Researcher: The target is ribosomal protein L7/L12 from Pseudomonas, possibly just one domain of it: MHSDNPNYASENNLYAVWLDSVGPDLIAVIAAVRELTGLPFGDAKALVESAPVAIATEISKDTADWAKARLEQARAQASVRPS

The starting binder is a nanobody, numbered sequentially along its chain: AVQLQASGGGFVQPGGSLRLSCAASGFFFSLFSMGWFRQAPGKEREFVSAIGPGGGTTYYADSVKGRFTISRDNSKNTVYLQMNSLRAEDTATYYCAALLNGSPYTVARMSYWGQGTQVTVSS

The two are predicted to dock like this:
Amino acid sequence: MHSDNPNYASENNLYAVWLDSVGPDLIAVIAAVRELTGLPFGDAKALVESAPVAIATEISKDTADWAKARLEQARAQASVRPS
Amino acid sequence: AVQLQASGGGFVQPGGSLRLSCAASGFFFSLFSMGWFRQAPGKEREFVSAIGPGGGTTYYADSVKGRFTISRDNSKNTVYLQMNSLRAEDTATYYCAALLNGSPYTVARMSYWGQGTQVTVSS
């Protein structure tokens, strides 16, 4: 049985997670982005304020879905797109 | 805080093998491309290899193609470099690095750097 190995991923398994819009709570979205990326506050704020923006690209579908859910928990609009 | 902890370096004879590891913390590892760079004394840091966040895309410098293999285990937050058929010119400090958005994989674009591990290839 073939194991689920990242090296078996194809171009069709490459996704991006996008912050489409910040929504009503800028600070919560900045916090979510900081959890995901490790960025300092100022860098995370700058990234968030450039929405619509890709937060990460070339990621698996599962990773993109999880990150999208985290951004939506902060009441942002987020999407998963083919990368 | 972001940490990248490289290990596995050492002394080896030409033709030998080493496996480097780099353990990551402080960010969601599965979002990041990971790379290996190296710097020999008196030279600029140069690209060695990179792997995309899902592991589906790998890149190698021409000088290491066919000898080095990059891999990652997202469940362990770790990237590896298997180095085979080592040569004296592979002697360097090897650094792992992380990049949030994909290629190109250049020194200037890396978001986070590890402290490095020394690889010395000498008879």

Where does it sit?

Modeller: All structures and outcomes here are computed predictions, with no experimental check. The site spans the target's helical residues E35 to T37, T63, W66 and A67, the strand from A54 to I59, and loop residues L14, G38, L39 and S60. The nanobody meets it with all three binding loops, CDR1, CDR2 and CDR3.

Researcher: What happens with F to L at binder position 32, in CDR1?

Modeller: It ranks worse than the start. F32 rests against target T37, whereas the leucine variant has no reliable pose. Leucine is also hydrophobic, so the ring's size or flat face may matter.

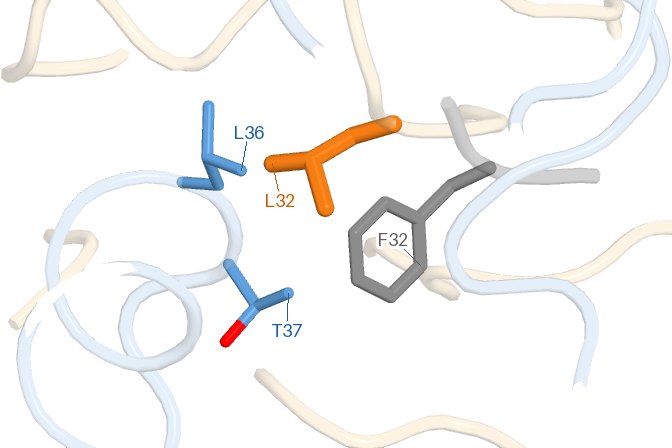
F to L at position 32, with the old side chain gray, the new one orange, and target L36 and T37 blue. The close-ups each come from a single predicted structure, whose polar contacts are dashed; the text goes by what most predictions agree on, which may be fewer bonds.

Researcher: And L to F at position 100, in CDR3?

Modeller: That is predicted to bind worse. L100 fits against target T37, I55 and A56. With phenylalanine the binder's placement is uncertain, perhaps because a rigid ring fits poorly between helix and strand.

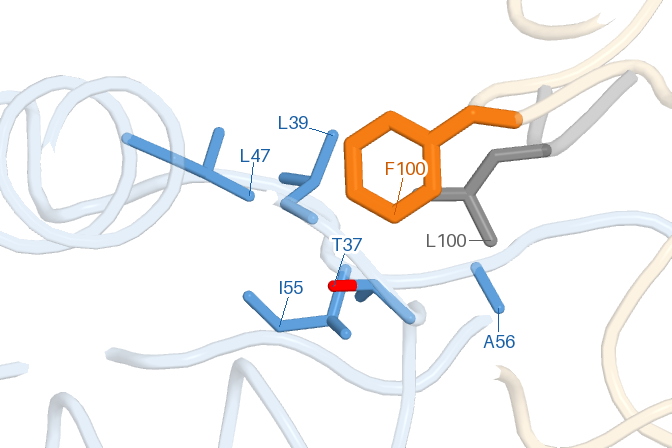
L to F at position 100, with target T37, L39, L47, I55 and A56.

Researcher: What about L to Y at position 31, in CDR1?

Modeller: It comes out behind in the prediction. L31 occupies a largely nonpolar patch formed by target L36, A56, I59 and T63. The variant has no dependable pose; tyrosine may be too long, or its hydroxyl costly to bury.

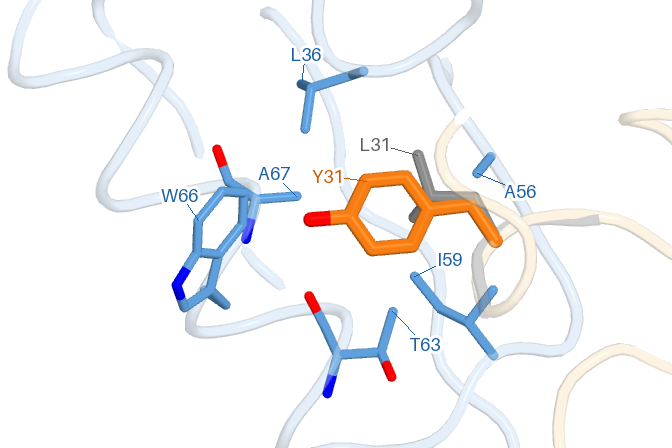
L to Y at position 31, laid onto the earlier pose, with target L36, A56, I59 and T63.

Researcher: Suppose two CDR3 changes come together, L to M at position 100 and S to E at position 103.

Modeller: The pair is predicted to be deleterious. Beforehand, L100 lies between the target's helix and strand, and S103 grazes target E58; afterwards, the pose is unresolved. Flexible methionine might pack less well, or glutamate might repel E58, but their effects cannot be separated.

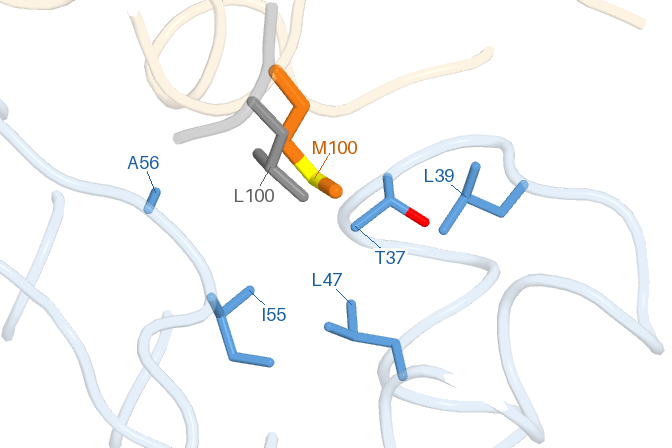
L to M at position 100, with target T37, L39, L47, I55 and A56.

Researcher: How does L to E at position 100 fare?

Modeller: It ranks worse, so the start remains the current lead. No trustworthy pose shows what replaces leucine's packing against target T37, I55 and A56. Burying a charge there is probably unfavorable.

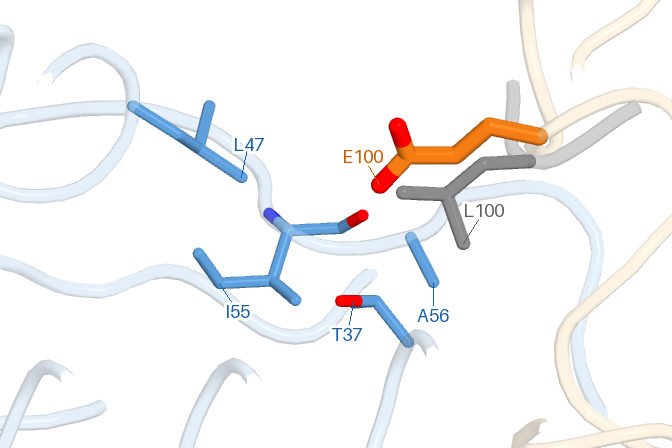
L to E at position 100, laid onto the earlier pose, with target T37, L47, I55 and A56.

Researcher: And S to G at position 30, in CDR1?

Modeller: This variant is predicted to bind better and becomes the current lead. Serine sits against target T63, while glycine only brushes I59 and T63. Those contacts don't explain the gain, though glycine's backbone freedom may help the loop settle.

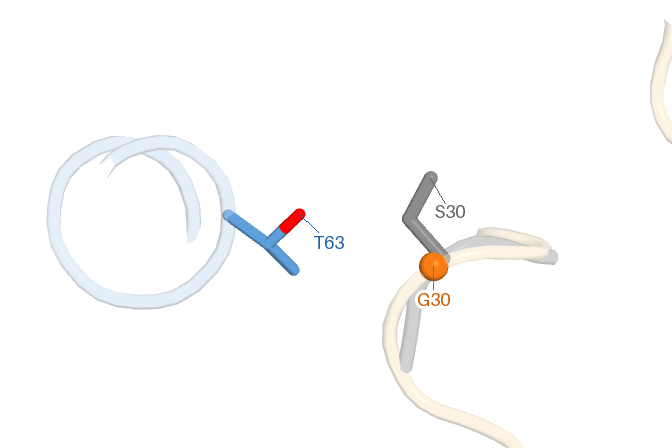
S to G at position 30, with target T63.

Researcher: With G30 in place, what does F to L at position 32 do?

Modeller: It ranks far worse than the current lead. The ring that lay against target T37 is gone, and again the binder cannot be placed reliably. Leucine seems a poor substitute in either background.

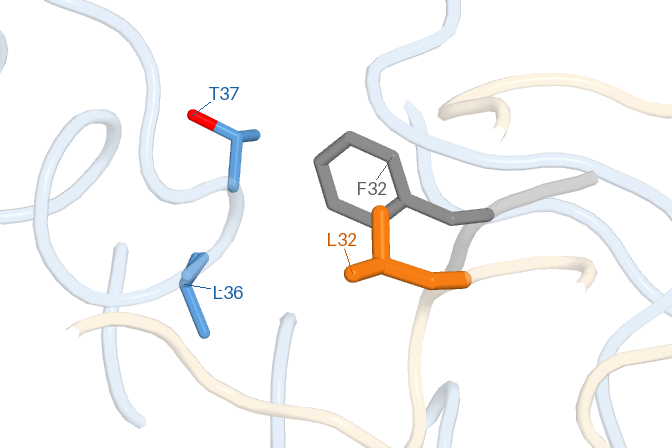
F to L at position 32, with target L36 and T37.

Researcher: What about F to H at position 28, also in CDR1?

Modeller: That is predicted to be neutral, and the current lead keeps F28. Phenylalanine contacts target L36, T63 and W66. Histidine retains the W66 packing and the backbone-to-backbone hydrogen bond with target L36, which suggests a smaller, more polar ring can suffice.

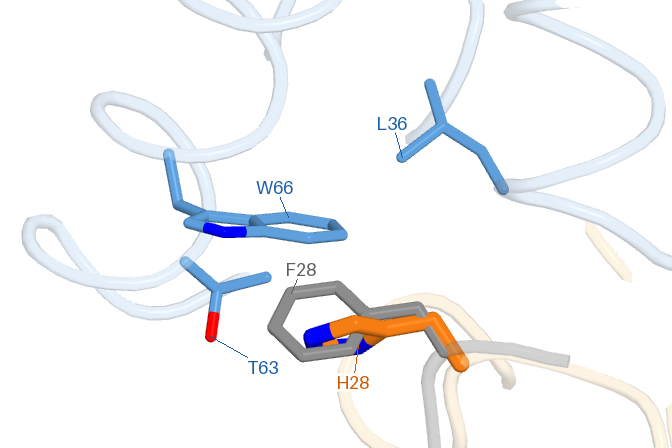
F to H at position 28, with target L36, T63 and W66.

Researcher: And S to R at position 103?

Modeller: It comes out ahead in the prediction and is carried forward. Neither residue holds a steady contact with the target in this comparison. A positive charge may suit the target's net negative charge, but that is an inference.

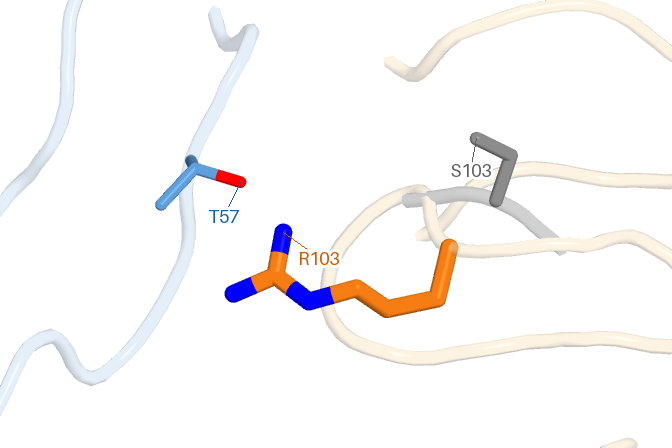
S to R at position 103, with target T57.

Researcher: What follows from Y to I at position 112, in CDR3?

Modeller: It is predicted to be severely damaging. Y112 hydrogen-bonds to the backbone of target T37, G38 and L39, while the isoleucine variant lacks a credible pose. A short, branched side chain probably cannot reach along that stretch.

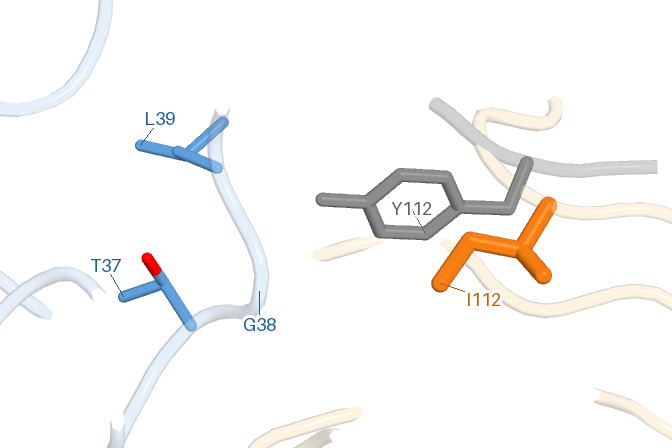
Y to I at position 112, with target T37, G38 and L39.

Researcher: And R to G at position 109, in the same loop?

Modeller: The variant ranks far worse. R109 has no persistent target contact, yet with glycine the pose becomes uncertain. Direct contacts give no explanation; arginine might support the loop's shape or supply useful charge.

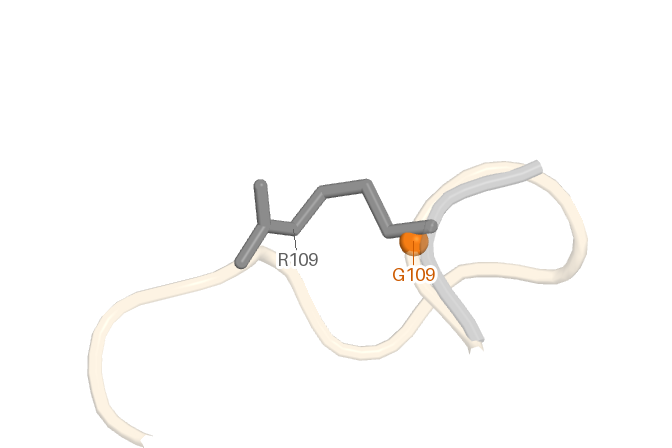
R to G at position 109, laid onto the earlier pose.

Researcher: How about P to R at position 104, also in CDR3?

Modeller: It is predicted to bind far better and becomes the current lead. Neither proline nor arginine steadily touches the target, but the binder's neighboring R103 now lies against target E58. Removing proline's constraint may let the loop bring R103 into place, and the added charge could also help.

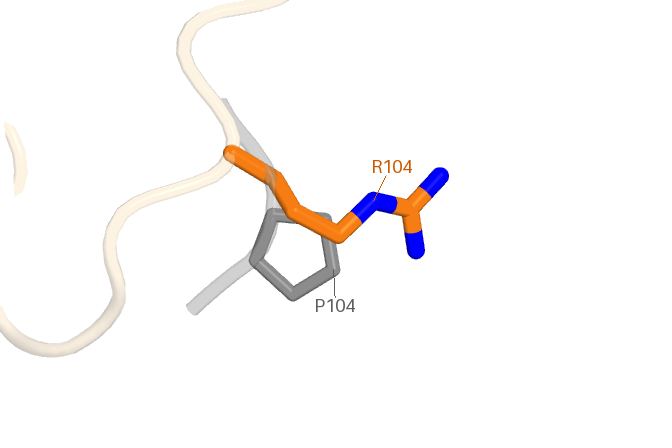
P to R at position 104 of the binder.

Researcher: What does N to S at position 101, in CDR3, do?

Modeller: It comes out far behind in the prediction. N101 hydrogen-bonds to the backbone of target I55 and T57 and to the T57 side chain, while resting on A56. Serine keeps only the bond to the T57 backbone, and the binder shifts. It appears too short to span the strand's polar groups.

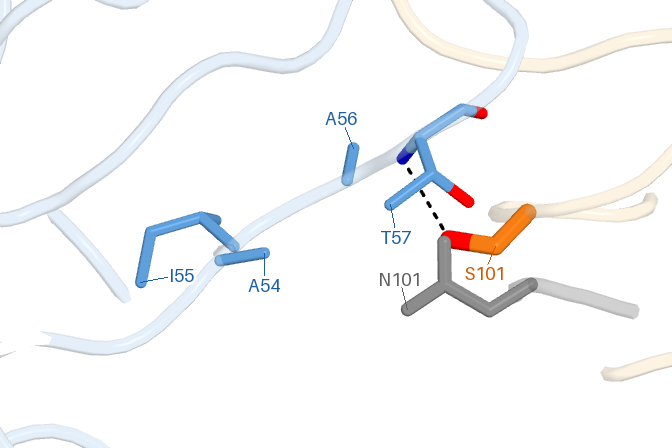
N to S at position 101, with target A54, I55, A56 and T57.

Researcher: And G to L at position 26, in CDR1?

Modeller: That is predicted to be strongly deleterious. G26 makes only glancing contact with target R34, E35 and G38, and the leucine variant has no well-defined placement. The loop may need a backbone shape that glycine adopts more easily.

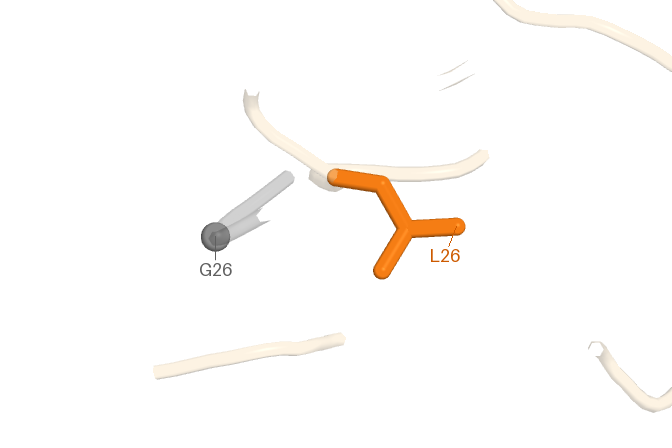
G to L at position 26 of the binder.

Researcher: What about G to N at position 54, in CDR2, together with S to N at position 111, in CDR3?

Modeller: The pair ranks better, and both changes enter the current lead. Binder G54 skims target E58, whereas N54 lightly touches target L14 and S60. Position 111 has no lasting target contact before or after. Such faint contacts explain little, and neither change can take the credit alone.

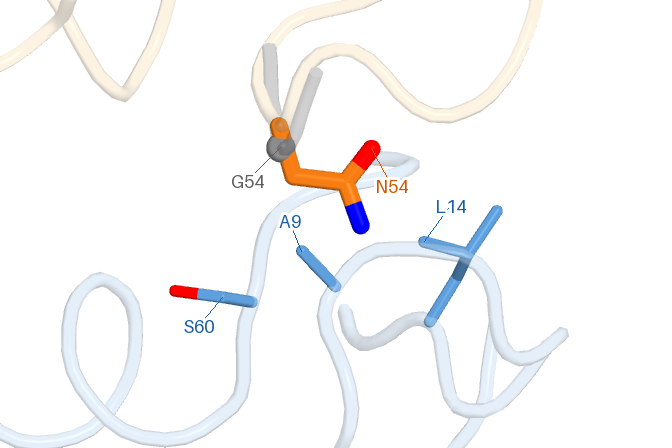
G to N at position 54, with target A9, L14 and S60.

Researcher: And P to V at position 53, in CDR2?

Modeller: It is predicted to bind far worse. Both residues lie against target I59, but the binder moves, and its N101 loses the hydrogen bond to the backbone of target I55. Proline's rigidity may set an orientation that CDR3 depends on.

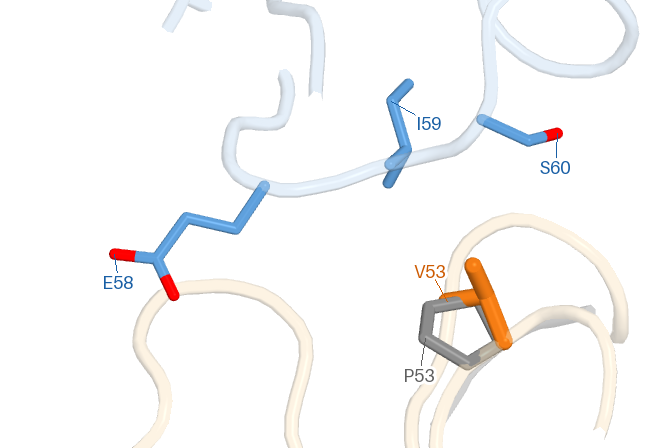
P to V at position 53, the old binder laid onto the new pose, with target E58, I59 and S60.

Researcher: How does N to Y at position 101 compare?

Modeller: It ranks far worse. Tyrosine leans on target A54 and T57 but makes none of asparagine's hydrogen bonds to the strand. Taken with serine, this suggests the position needs well-placed polar groups, which bulk cannot replace.

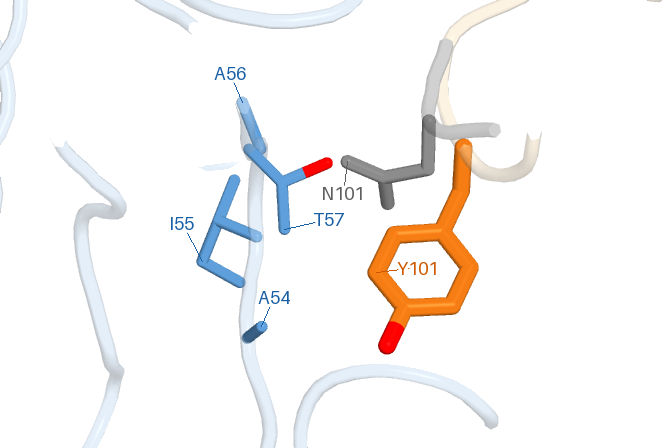
N to Y at position 101, with target A54, I55, A56 and T57.

Researcher: And Y to F at position 112?

Modeller: It is predicted to be tolerated, ranking about level, so Y112 stays. Phenylalanine gives up the hydrogen bonds to the target backbone but lies against G38 and L39, while binder L31 loses contact with target I59. Given the isoleucine result, the ring seems to matter more than the hydroxyl.

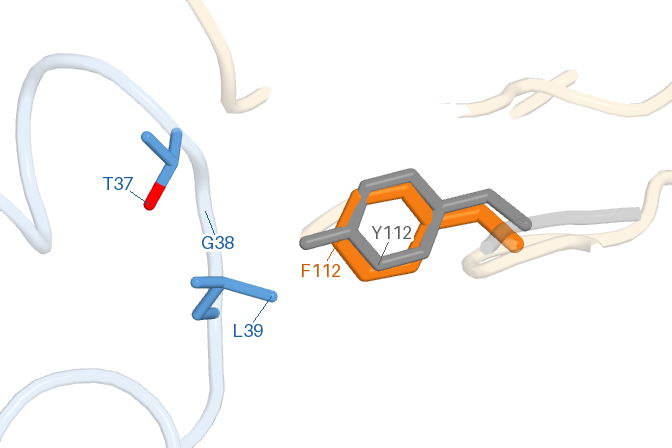
Y to F at position 112, with target T37, G38 and L39.

Researcher: What does L to Y at position 31 do in the current lead?

Modeller: It comes out far behind in the prediction and is not kept. Leucine nestles among target L36, A56, I59 and T63, and tyrosine again leaves the pose undetermined. The intervening changes apparently make that patch no more accommodating.

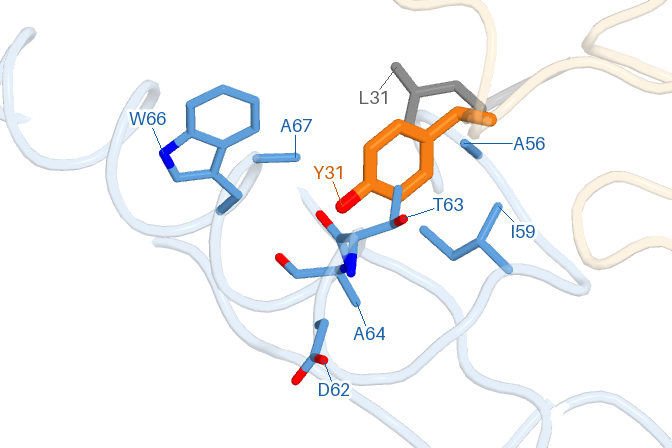
L to Y at position 31, laid onto the earlier pose, with target A56, I59, T63 and W66.

Researcher: Which design ranks best overall?

Modeller: The one carrying G30, N54, R103, R104 and N111. It ranks far better than the start, with a confidently predicted interface in which R103 forms a salt bridge with target E58. Its sequence is: AVQLQASGGGFVQPGGSLRLSCAASGFFFGLFSMGWFRQAPGKEREFVSAIGPNGGTTYYADSVKGRFTISRDNSKNTVYLQMNSLRAEDTATYYCAALLNGRRYTVARMNYWGQGTQVTVSS

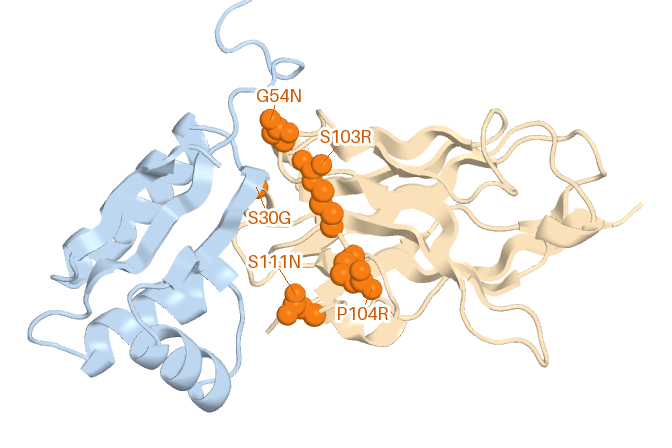
The whole complex, with the target pale blue, the binder pale orange, and side chains that differ from the start as orange spheres.

Researcher: So what does this target want from a binder?

Modeller: The predictions favor closely fitted hydrophobic side chains in the middle: binder L31 among target L36, A56, I59 and T63, binder L100 against target T37 and A56, and binder F32 on target T37. Rings suit the flanks, with phenylalanine or histidine at position 28 beside target W66, and tyrosine or phenylalanine at position 112 beside target G38.

Along the target's strand, they favor asparagine at position 101 for hydrogen bonding, proline at 53 against target I59, and arginine at 103 near target E58. They also favor glycine at 30, arginine at 104, and the asparagines at 54 and 111 taken together, despite little direct contact.

They argue against a bulky ring at binder position 31 or 100, a negative charge at 100, an aliphatic replacement for the ring at 32 or 112, and serine or tyrosine at 101. They also favor keeping G26 and R109, since even residues that scarcely meet the target can be costly to replace.